# Design review: a nanobody against a Bacillota anti-sigma factor antagonist

The target was an anti-sigma factor antagonist from Bacillota.

Target sequence: MSLEVSKKYQEEQNVWIIKPVGEVDIYTSEEFKTLLVQSIEEKKSDLIVDGENLDYIDSTGLGVLISALKKAKEYEKSISIINIKPSIKKLFELTSLNKVFTIKE

Starting nanobody (VHH), numbered sequentially rather than by an antibody scheme: QVQLVESGGGLVQPGGSLRLSCAASGRTSSIYVMNWVRQPPGKGLEWVSGIINIIDLKTYADSVEGRFTIIRDNDKKMVYLQMTSLKTEDTAVYYCARTEISLIIPYYEGQGTQVTVSS

Here is the predicted structure of the unmutated complex.
């Protein structure tokens, strides 16, 4: 039920690196959505979500990622997901979102 | 509950074209992923193409990219697969499938429509 997020902008690639720590669920999803969307709007950039410390994400969190992707596509940008646990990777596969987001291990 | 009905399959020669249709009925969530999948004779299911209903972002398997186009009509609750430059390897039963993004992530699949590509 807790979420901390660090973010770093890489100017040369015009990309945000976003590192959520903890859980994205109904209790944390609105704060996470706001952070992602505002980051994209600020730099009109690609996003990389580094899931190394992402313990949990549910359908509410998937909806947040989809909302952020819609914003990124408004600027012809994309979102990549890296370092996620096998259980989270499986959630992307079951929803076919692995065909929409670039998923790297 | 969502019901999906595929149509438009048939027999076509190599190099030909077909347009598959997927009609959806029933209750839907606000966000879903529509996919075309196919099952060639004697093989398992193979993903072909997908689209999220709220984003005009189309994805394709490498084997069909450049030849197939997925088309969405949200007002009519239709998804199409425009197939061109068909090859014998495209012979399969084609299914449309839907995954709804909600608290429960239900999956729906139609009955399929046969596409046969042969000389």
């Amino acid at each position: 039920m807790s979420l901390e997020v660090s973010k770093k902008y890489q100017e040369e690639q015009n990309v945000w690196i976003i590192k959520p720590v903890g859980e994205v669920d109904i209790y944390t999803s609105e704060e996470f959505k706001t952070l992602l969307v505002q980051s994209i709007e600020e730099k009109k950039s690609d996003l990389i979500v580094d899931g190394e410390n992402l313990d949990y994400i549910d359908s509410t969190g998937l909806g947040v990622l989809i909302s952020a992707l819609k914003k990124a596509k408004e600027y012809e940008k994309s979102i990549s997901i890296i370092n996620i646990k096998p259980s989270i990777k499986k959630l992307f596969e079951l929803t076919s979102l692995n065909k929409v987001f670039t998923i790297k291990e | 509950q969502v019901q999906l009905v595929e149509s438009g399959g048939g027999l076509v020669q190599p190099g030909g074209s077909l347009r598959l249709s997927c009609a959806a009925s029933g209750r839907t969530s606000s966000i879903y992923v529509m996919n075309w999948v196919r099952q060639p004779p004697g093989k398992g299911l193979e993903w072909v193409s997908g689209i999220i209903n709220i984003i005009d972002l189309k994805t394709y398997a490498d084997s069909v990219e450049g030849r197939f186009t997925i088309i969405r009509d949200n007002d009519k609750k239709m998804v199409y697969l425009q197939m061109t430059s068909l090859k014998t390897e495209d012979t399969a039963v084609y299914y449309c499938a839907r995954t709804e993004i909600s608290l429960i992530i239900p999956y729906y699949e139609g009955q399929g429509t046969q596409v046969t590509v042969s000389s």

All structures were computed rather than measured, as was every verdict on whether a mutation strengthened, weakened or maintained binding.

## Around the target's Thr95–Leu97 turn

The variant V33W+I55S+T59D was expected to be a much weaker binder than the starting design. Binder Ile55 had rested against target Leu69 and Lys70, while Val33 and Thr59 had only grazed the target's Thr95–Leu97 turn and Lys99, respectively. The variant could not be placed reliably on the target, so crowding by tryptophan and loss of hydrophobic contact at 55 remained conjectures.

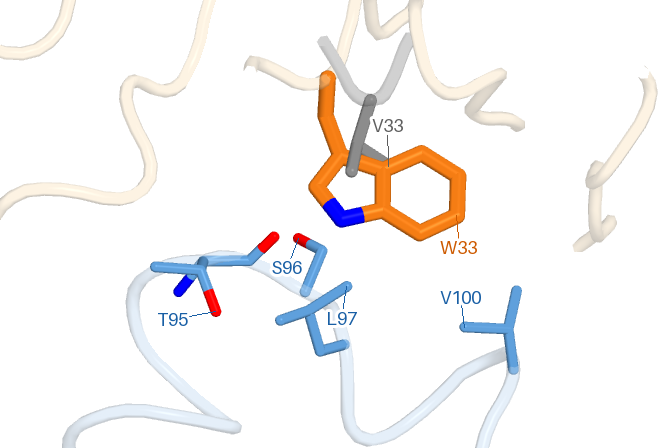
V33W beside target Thr95, Ser96, Leu97 and Val100, with the old side chain gray, the new one orange and target residues blue. The close-ups each come from a single predicted structure, whose polar contacts are dashed; the text goes by what most predictions agree on, which may be fewer bonds.

Predicted affinity increased with V33H+M34D, which became the parent. Where valine had hardly reached the turn, binder His33 hydrogen-bonded to the backbone of target Thr95 and lay against Ser96. Binder Ile52 gained contact with target Ile66, although binder Asn35 lost its hydrogen bond to target Ser96. Position 34 had no stable target contact before or after, making histidine the likelier contributor, but the mutations were not tested separately.

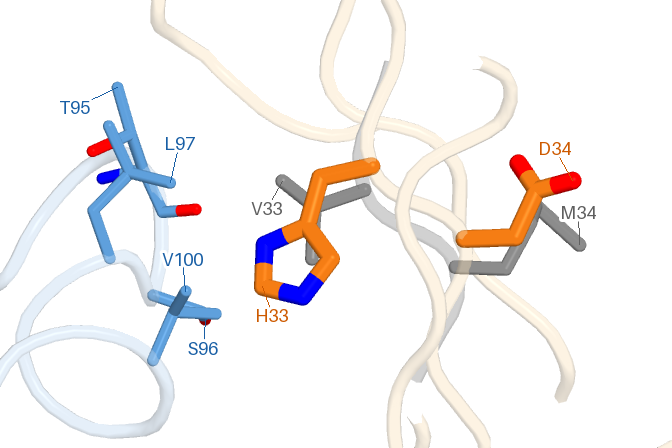
V33H+M34D, shown with target Thr95, Ser96, Leu97 and Val100.

I31N+L57Q+T59I was expected to hurt badly. In the parent, binder Ile31 met target Ile66 and binder Leu57 met target Lys73, while Thr59 skimmed the target's Lys99 and Val100. No dependable complex emerged. Replacing two hydrophobic side chains with amides, which are costlier to remove from water, may have weakened the packing.

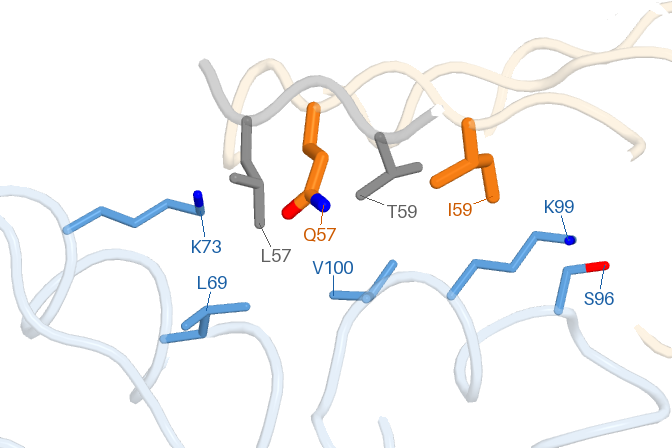
L57Q+T59I near target Leu69, Lys73, Ser96, Lys99 and Val100.

For H33T+S102G, the predicted effect was strongly negative. Binder His33 had engaged target Thr95 and Ser96, whereas binder Ser102 had only brushed target Ser59. Threonine may be too short to reproduce histidine's hydrogen bond, but the variant's position on the target was too uncertain to tell.

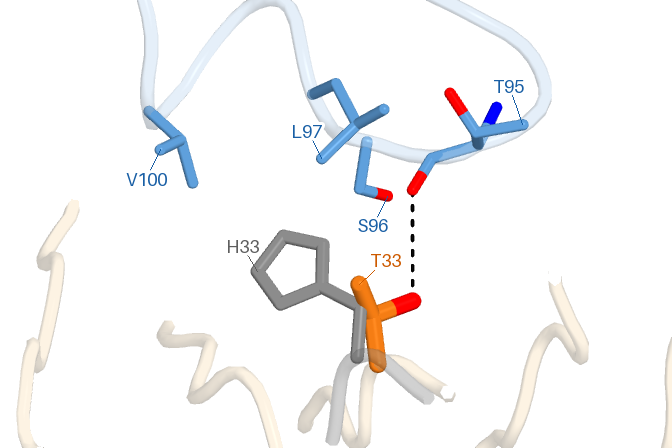
H33T facing target Thr95, Ser96, Leu97 and Val100.

## The hydrophobic surface around target Leu62 and Ile66

Predicted affinity decreased with I52L+I54A+I55L. Binder Leu52 kept target Ile66 but exchanged Val100 for Leu97, and binder Leu55 kept target Leu69 and Lys70 but lost Ile66. That same target isoleucine was only lightly touched by binder Ala54 and lost its contact with binder Ile31. Thinner coverage of Ile66 was a plausible cause, though no single mutation could be blamed.

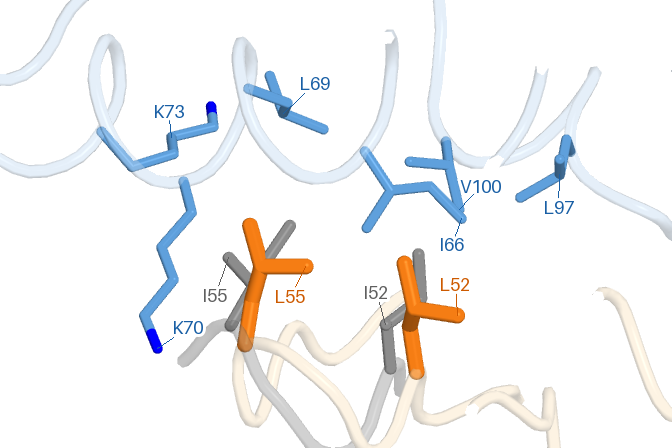
I52L+I55L with target Ile66, Leu69, Lys70, Lys73, Leu97 and Val100.

I31V+I101W was expected to reduce affinity sharply. Both binder isoleucines had leaned on target Ile66, and Ile101 also on target Thr95. Valine shortens one side chain while tryptophan greatly enlarges the other, which could have spoiled a close fit, but there was no trustworthy bound structure to inspect.

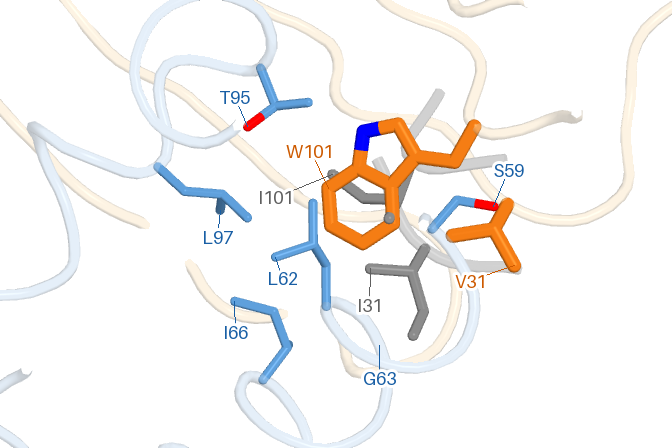
I31V+I101W among target Ser59, Leu62, Gly63, Ile66, Thr95 and Leu97.

I55M left predicted affinity essentially unchanged, and the parent was retained. Binder Met55 held on to target Leu69 and Lys70 and traded Ile66 for Lys73. A flexible, nonpolar side chain apparently served about as well as a branched one here, where the lysines' hydrocarbon stems extend the hydrophobic surface.

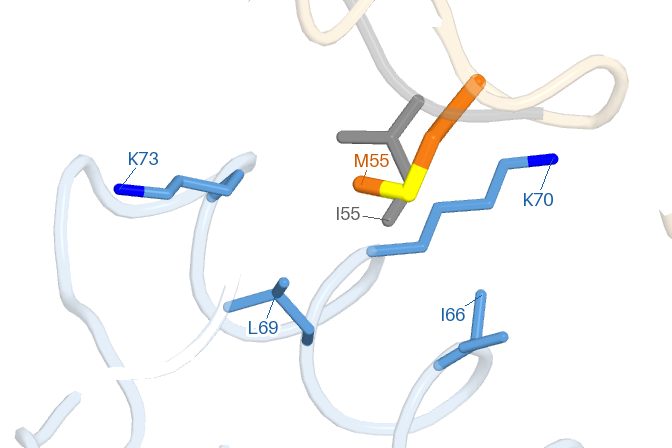
I55M alongside target Ile66, Leu69, Lys70 and Lys73.

T99N+S102G+I105L was expected to enhance affinity, and all three mutations were carried forward. Binder Ile105 had made no lasting contact, but Leu105 nestled against target Ser59, Leu62, Leu91 and Thr95, perhaps because its different branching fitted that surface. Binder Asn99 kept threonine's contact with target Thr95 and added a hydrogen bond to the Leu94 backbone. Binder Gly102 hydrogen-bonded through its backbone to target Ser59, and binder His33 gained target Leu97. Credit could not be divided, but S102G was evidently tolerable in this combination.

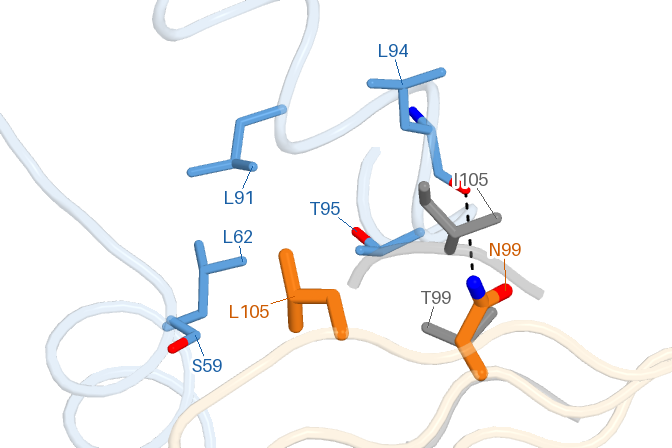
T99N+I105L with target Ser59, Leu62, Leu91, Leu94 and Thr95, the old binder superimposed on the new pose.

## The target helix from Ile66 to Lys73

On its own, I54S had a strongly negative predicted effect. Binder Ile54 had sat against target Ile66, whereas serine made only glancing contact with Ile66 and Lys70. Binder Ile31, His33 and Ile101 also lost target Ile66, Leu97 and Thr95, respectively, although Ile101 picked up Leu97. This suggested that the bulky hydrophobic side chain at 54 helped seat the wider interface.

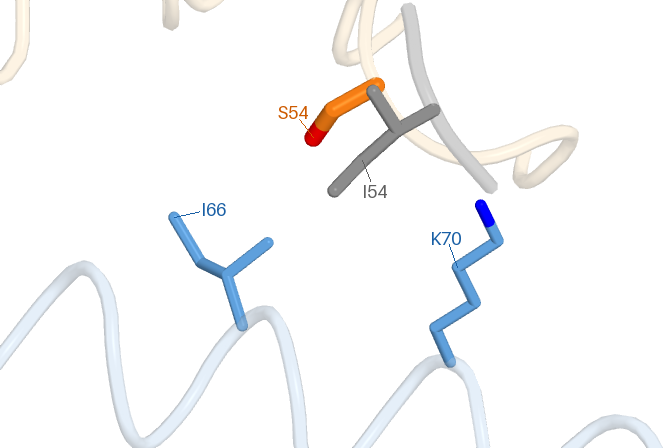
I54S next to target Ile66 and Lys70.

S29L+I31T+I54S was expected to be a far weaker binder than the parent. Binder Ser29 had no consistent target contact, while Ile31 and Ile54 had both covered target Ile66. No credible binding geometry was found. The result agreed with that of I54S alone and said little about the other two mutations, except that they did not rescue it.

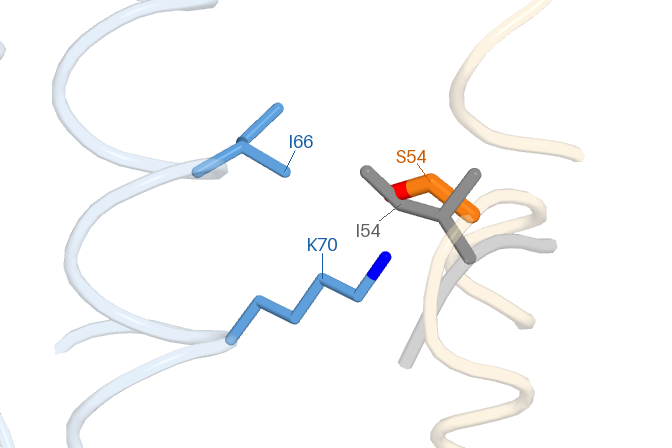
The I54S mutation of this variant, with target Ile66 and Lys70.

The predicted effect of L57E was neutral, so it was not adopted. Like leucine, binder Glu57 lay along target Lys73, and it also formed a salt bridge with it. Binder Ile54 gained target Lys70 as binder Ile55 lost target Ile66. A charge pair near solvent often only repays the cost of stripping water from its partners, which may have been the case here.

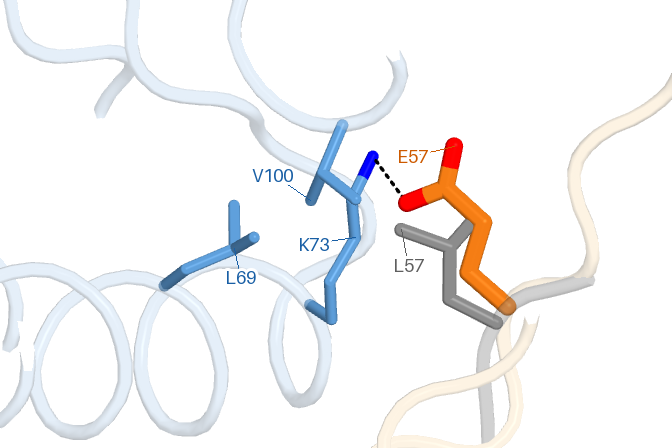
L57E near target Leu69, Lys73 and Val100.

With I55D, predicted affinity decreased steeply. Binder Asp55 hydrogen-bonded to target Ser67 and, through its backbone, to Lys70, against which it still rested, but it gave up Ile66 and Leu69. Binder Ile31, His33 and Ile101 lost hydrophobic contacts too, while new contacts appeared at binder positions 57, 59 and 99. The added hydrogen bonds apparently could not make up for the lost nonpolar packing.

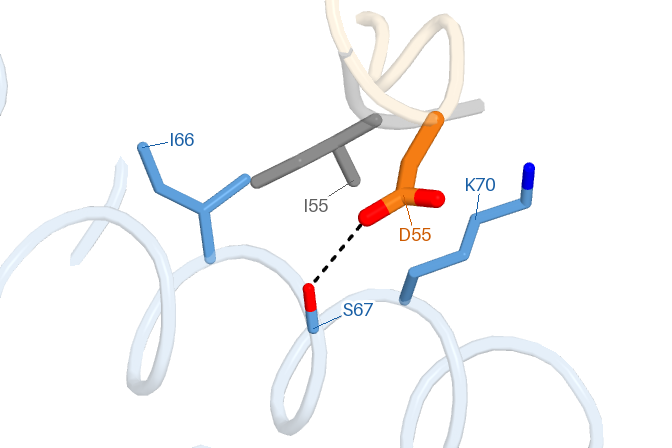
I55D with target Ile66, Ser67 and Lys70, the old binder overlaid on the new pose.

## The flanks at target Ser59 and Val100

I104T was expected to help, and this variant became the parent. Binder residue 104 only skimmed target Ser59, whether as isoleucine or threonine. Binder Ile101 shifted from target Thr95 to Leu97, and binder Asn99 lost its hydrogen bond to target Leu94. These contacts did not explain the gain, though a smaller, more polar residue may suit a position with so little to pack against.

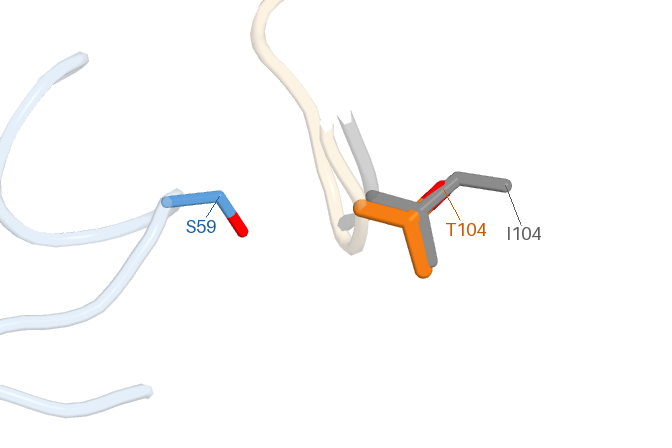
I104T beside target Ser59.

L57W was expected neither to help nor to hurt, and leucine stayed. Binder Trp57 preserved the contact with target Lys73 and reached Val100 as well. As with glutamate, binder Ile54 gained target Lys70 while binder Ile55 lost target Ile66. Position 57 seemed tolerant of both charge and bulk.

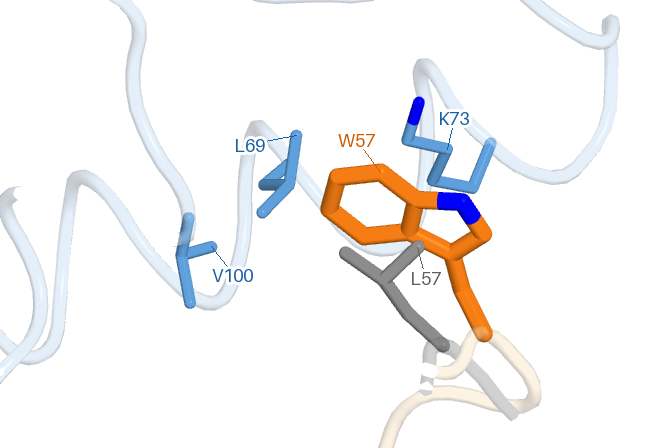
L57W with target Leu69, Lys73 and Val100.

A large decrease in predicted affinity followed I52P. Binder Pro52 retained target Val100 but no longer reached Ile66, and binder Ile55 lost target Ile66 and Lys73. Contacts also shifted at binder positions 33, 54 and 101. Proline is shorter than isoleucine and restricts the backbone, so it may have both uncovered Ile66 and reshaped the binder loop carrying Ile54 and Ile55.

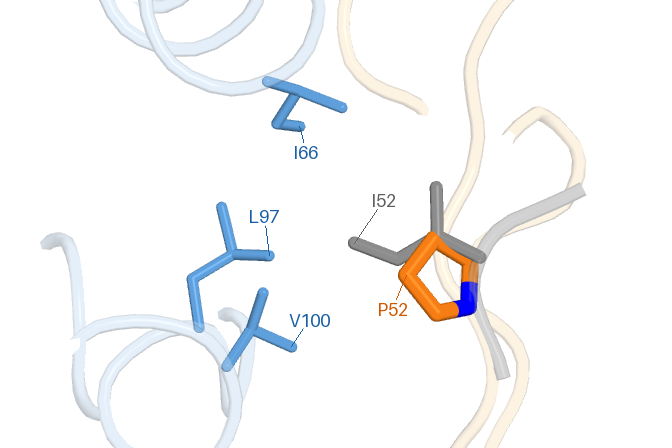
I52P facing target Ile66, Leu97 and Val100.

## Between the target's Ile66 helix and Leu94–Leu97

N35G+I55L was expected to reduce affinity greatly. Binder Gly35 lost asparagine's faint contact with target Ser96, and binder Leu55 kept target Leu69 and Lys70 but not Ile66 or Lys73. Binder His33 also parted from target Leu97. Both variants containing I55L had now fared poorly, yet neither isolated it, and here glycine might have loosened the strand supporting His33.

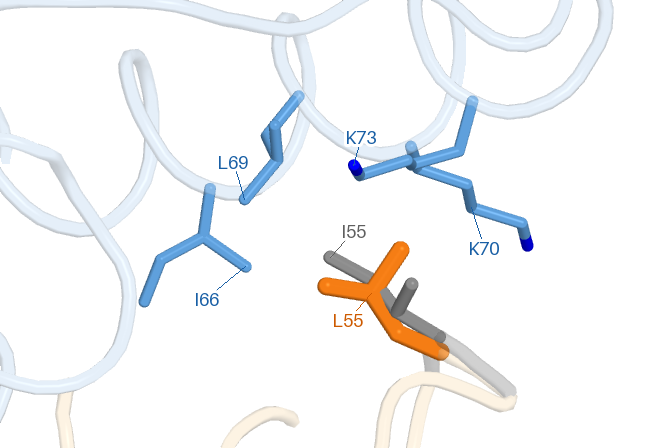
I55L against target Ile66, Leu69, Lys70 and Lys73.

Predicted affinity held roughly steady with I31L, which was not kept. Binder Leu31 covered target Ile66 as isoleucine had, although binder Ile55 lost target Lys73. Hydrophobic bulk at 31 seemed to matter more than exact branching.

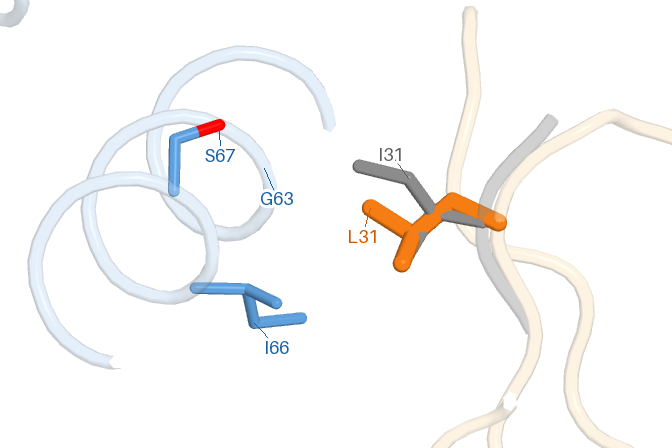
I31L near target Gly63, Ile66 and Ser67.

N99Y was expected to bind about as well as the parent, which remained in place. Binder Tyr99 added target Leu94 to the existing Thr95 contact. Binder Gly102 gained a hydrogen bond between its backbone and that of target Thr60, and binder Leu103 reached target Ile26. However, binder Ile55, Ile101 and Leu105 lost target Lys73, Leu97 and Leu62, respectively, so gains and losses may have cancelled.

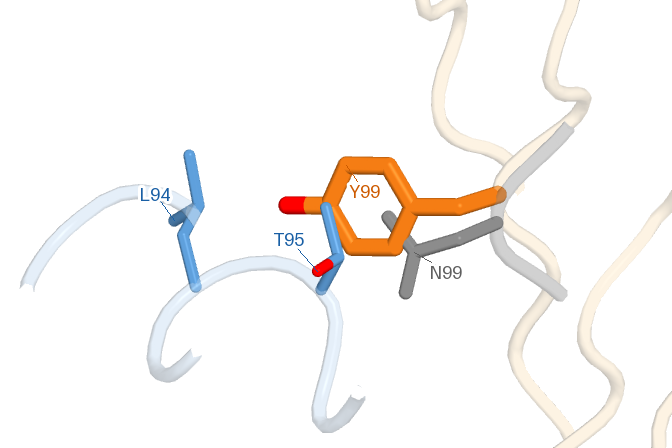
N99Y beside target Leu94 and Thr95.

For I101Y, the predicted effect was heavily negative. Binder Tyr101 kept isoleucine's contacts with target Leu62, Ile66 and Leu97, and it both touched Thr95 and hydrogen-bonded to its backbone. Binder residues 54, 103 and 104 gained contacts too, but His33, Ile55 and Leu105 lost target Leu97, Ile66 and Leu62, respectively. The larger ring may have made its own contacts at the expense of its neighbours' fit.

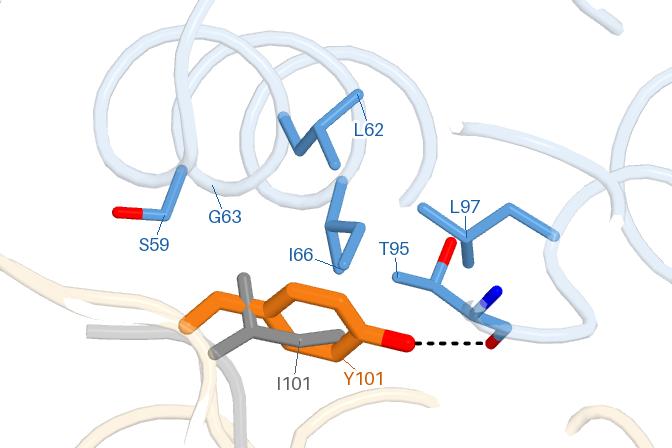
I101Y among target Ser59, Leu62, Gly63, Ile66, Thr95 and Leu97.

## The whole interface

The best design carried V33H+M34D+T99N+S102G+I104T+I105L. It was expected to be a much stronger binder than the starting nanobody, and its interface was modelled with confidence.

Final sequence: QVQLVESGGGLVQPGGSLRLSCAASGRTSSIYHDNWVRQPPGKGLEWVSGIINIIDLKTYADSVEGRFTIIRDNDKKMVYLQMTSLKTEDTAVYYCARNEIGLTLPYYEGQGTQVTVSS

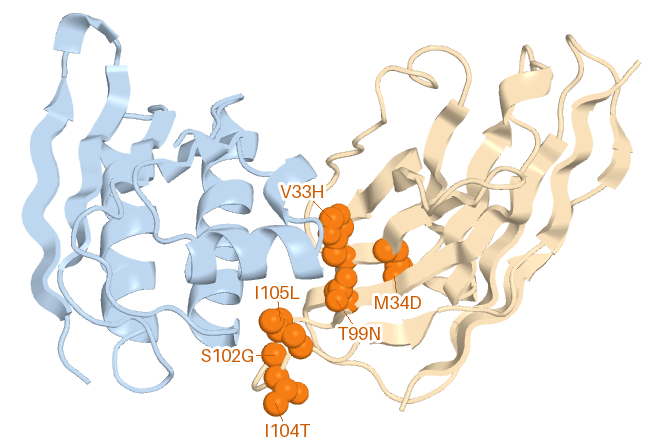
The final complex, with the target pale blue, the binder pale orange and side chains that differ from the start as orange spheres.

The predictions favored a binder that surrounds target Ile66 with aliphatic side chains at positions 31, 52, 54, 55 and 101. Isoleucine served at all five, with leucine an even exchange at 31 and methionine at 55. Around this core, they favored binder His33 bonding to the target's Thr95 backbone, Leu105 against target Leu62 and Leu91, and Gly102 offering its backbone to target Ser59, though each arrived with other mutations. Binder Leu103 also bonded to that serine through its backbone, and binder Trp47 rested on target Lys99, but neither was varied.

Threonine was preferred to isoleucine at binder position 104, while 57 and 99 accepted quite different side chains without predicted benefit. The predictions argued against proline at 52, serine at 54, aspartate at 55 and tyrosine, probably also tryptophan, at 101. Overall, they favored keeping the close hydrophobic fit around target Ile66 over adding polar contacts that disturbed it.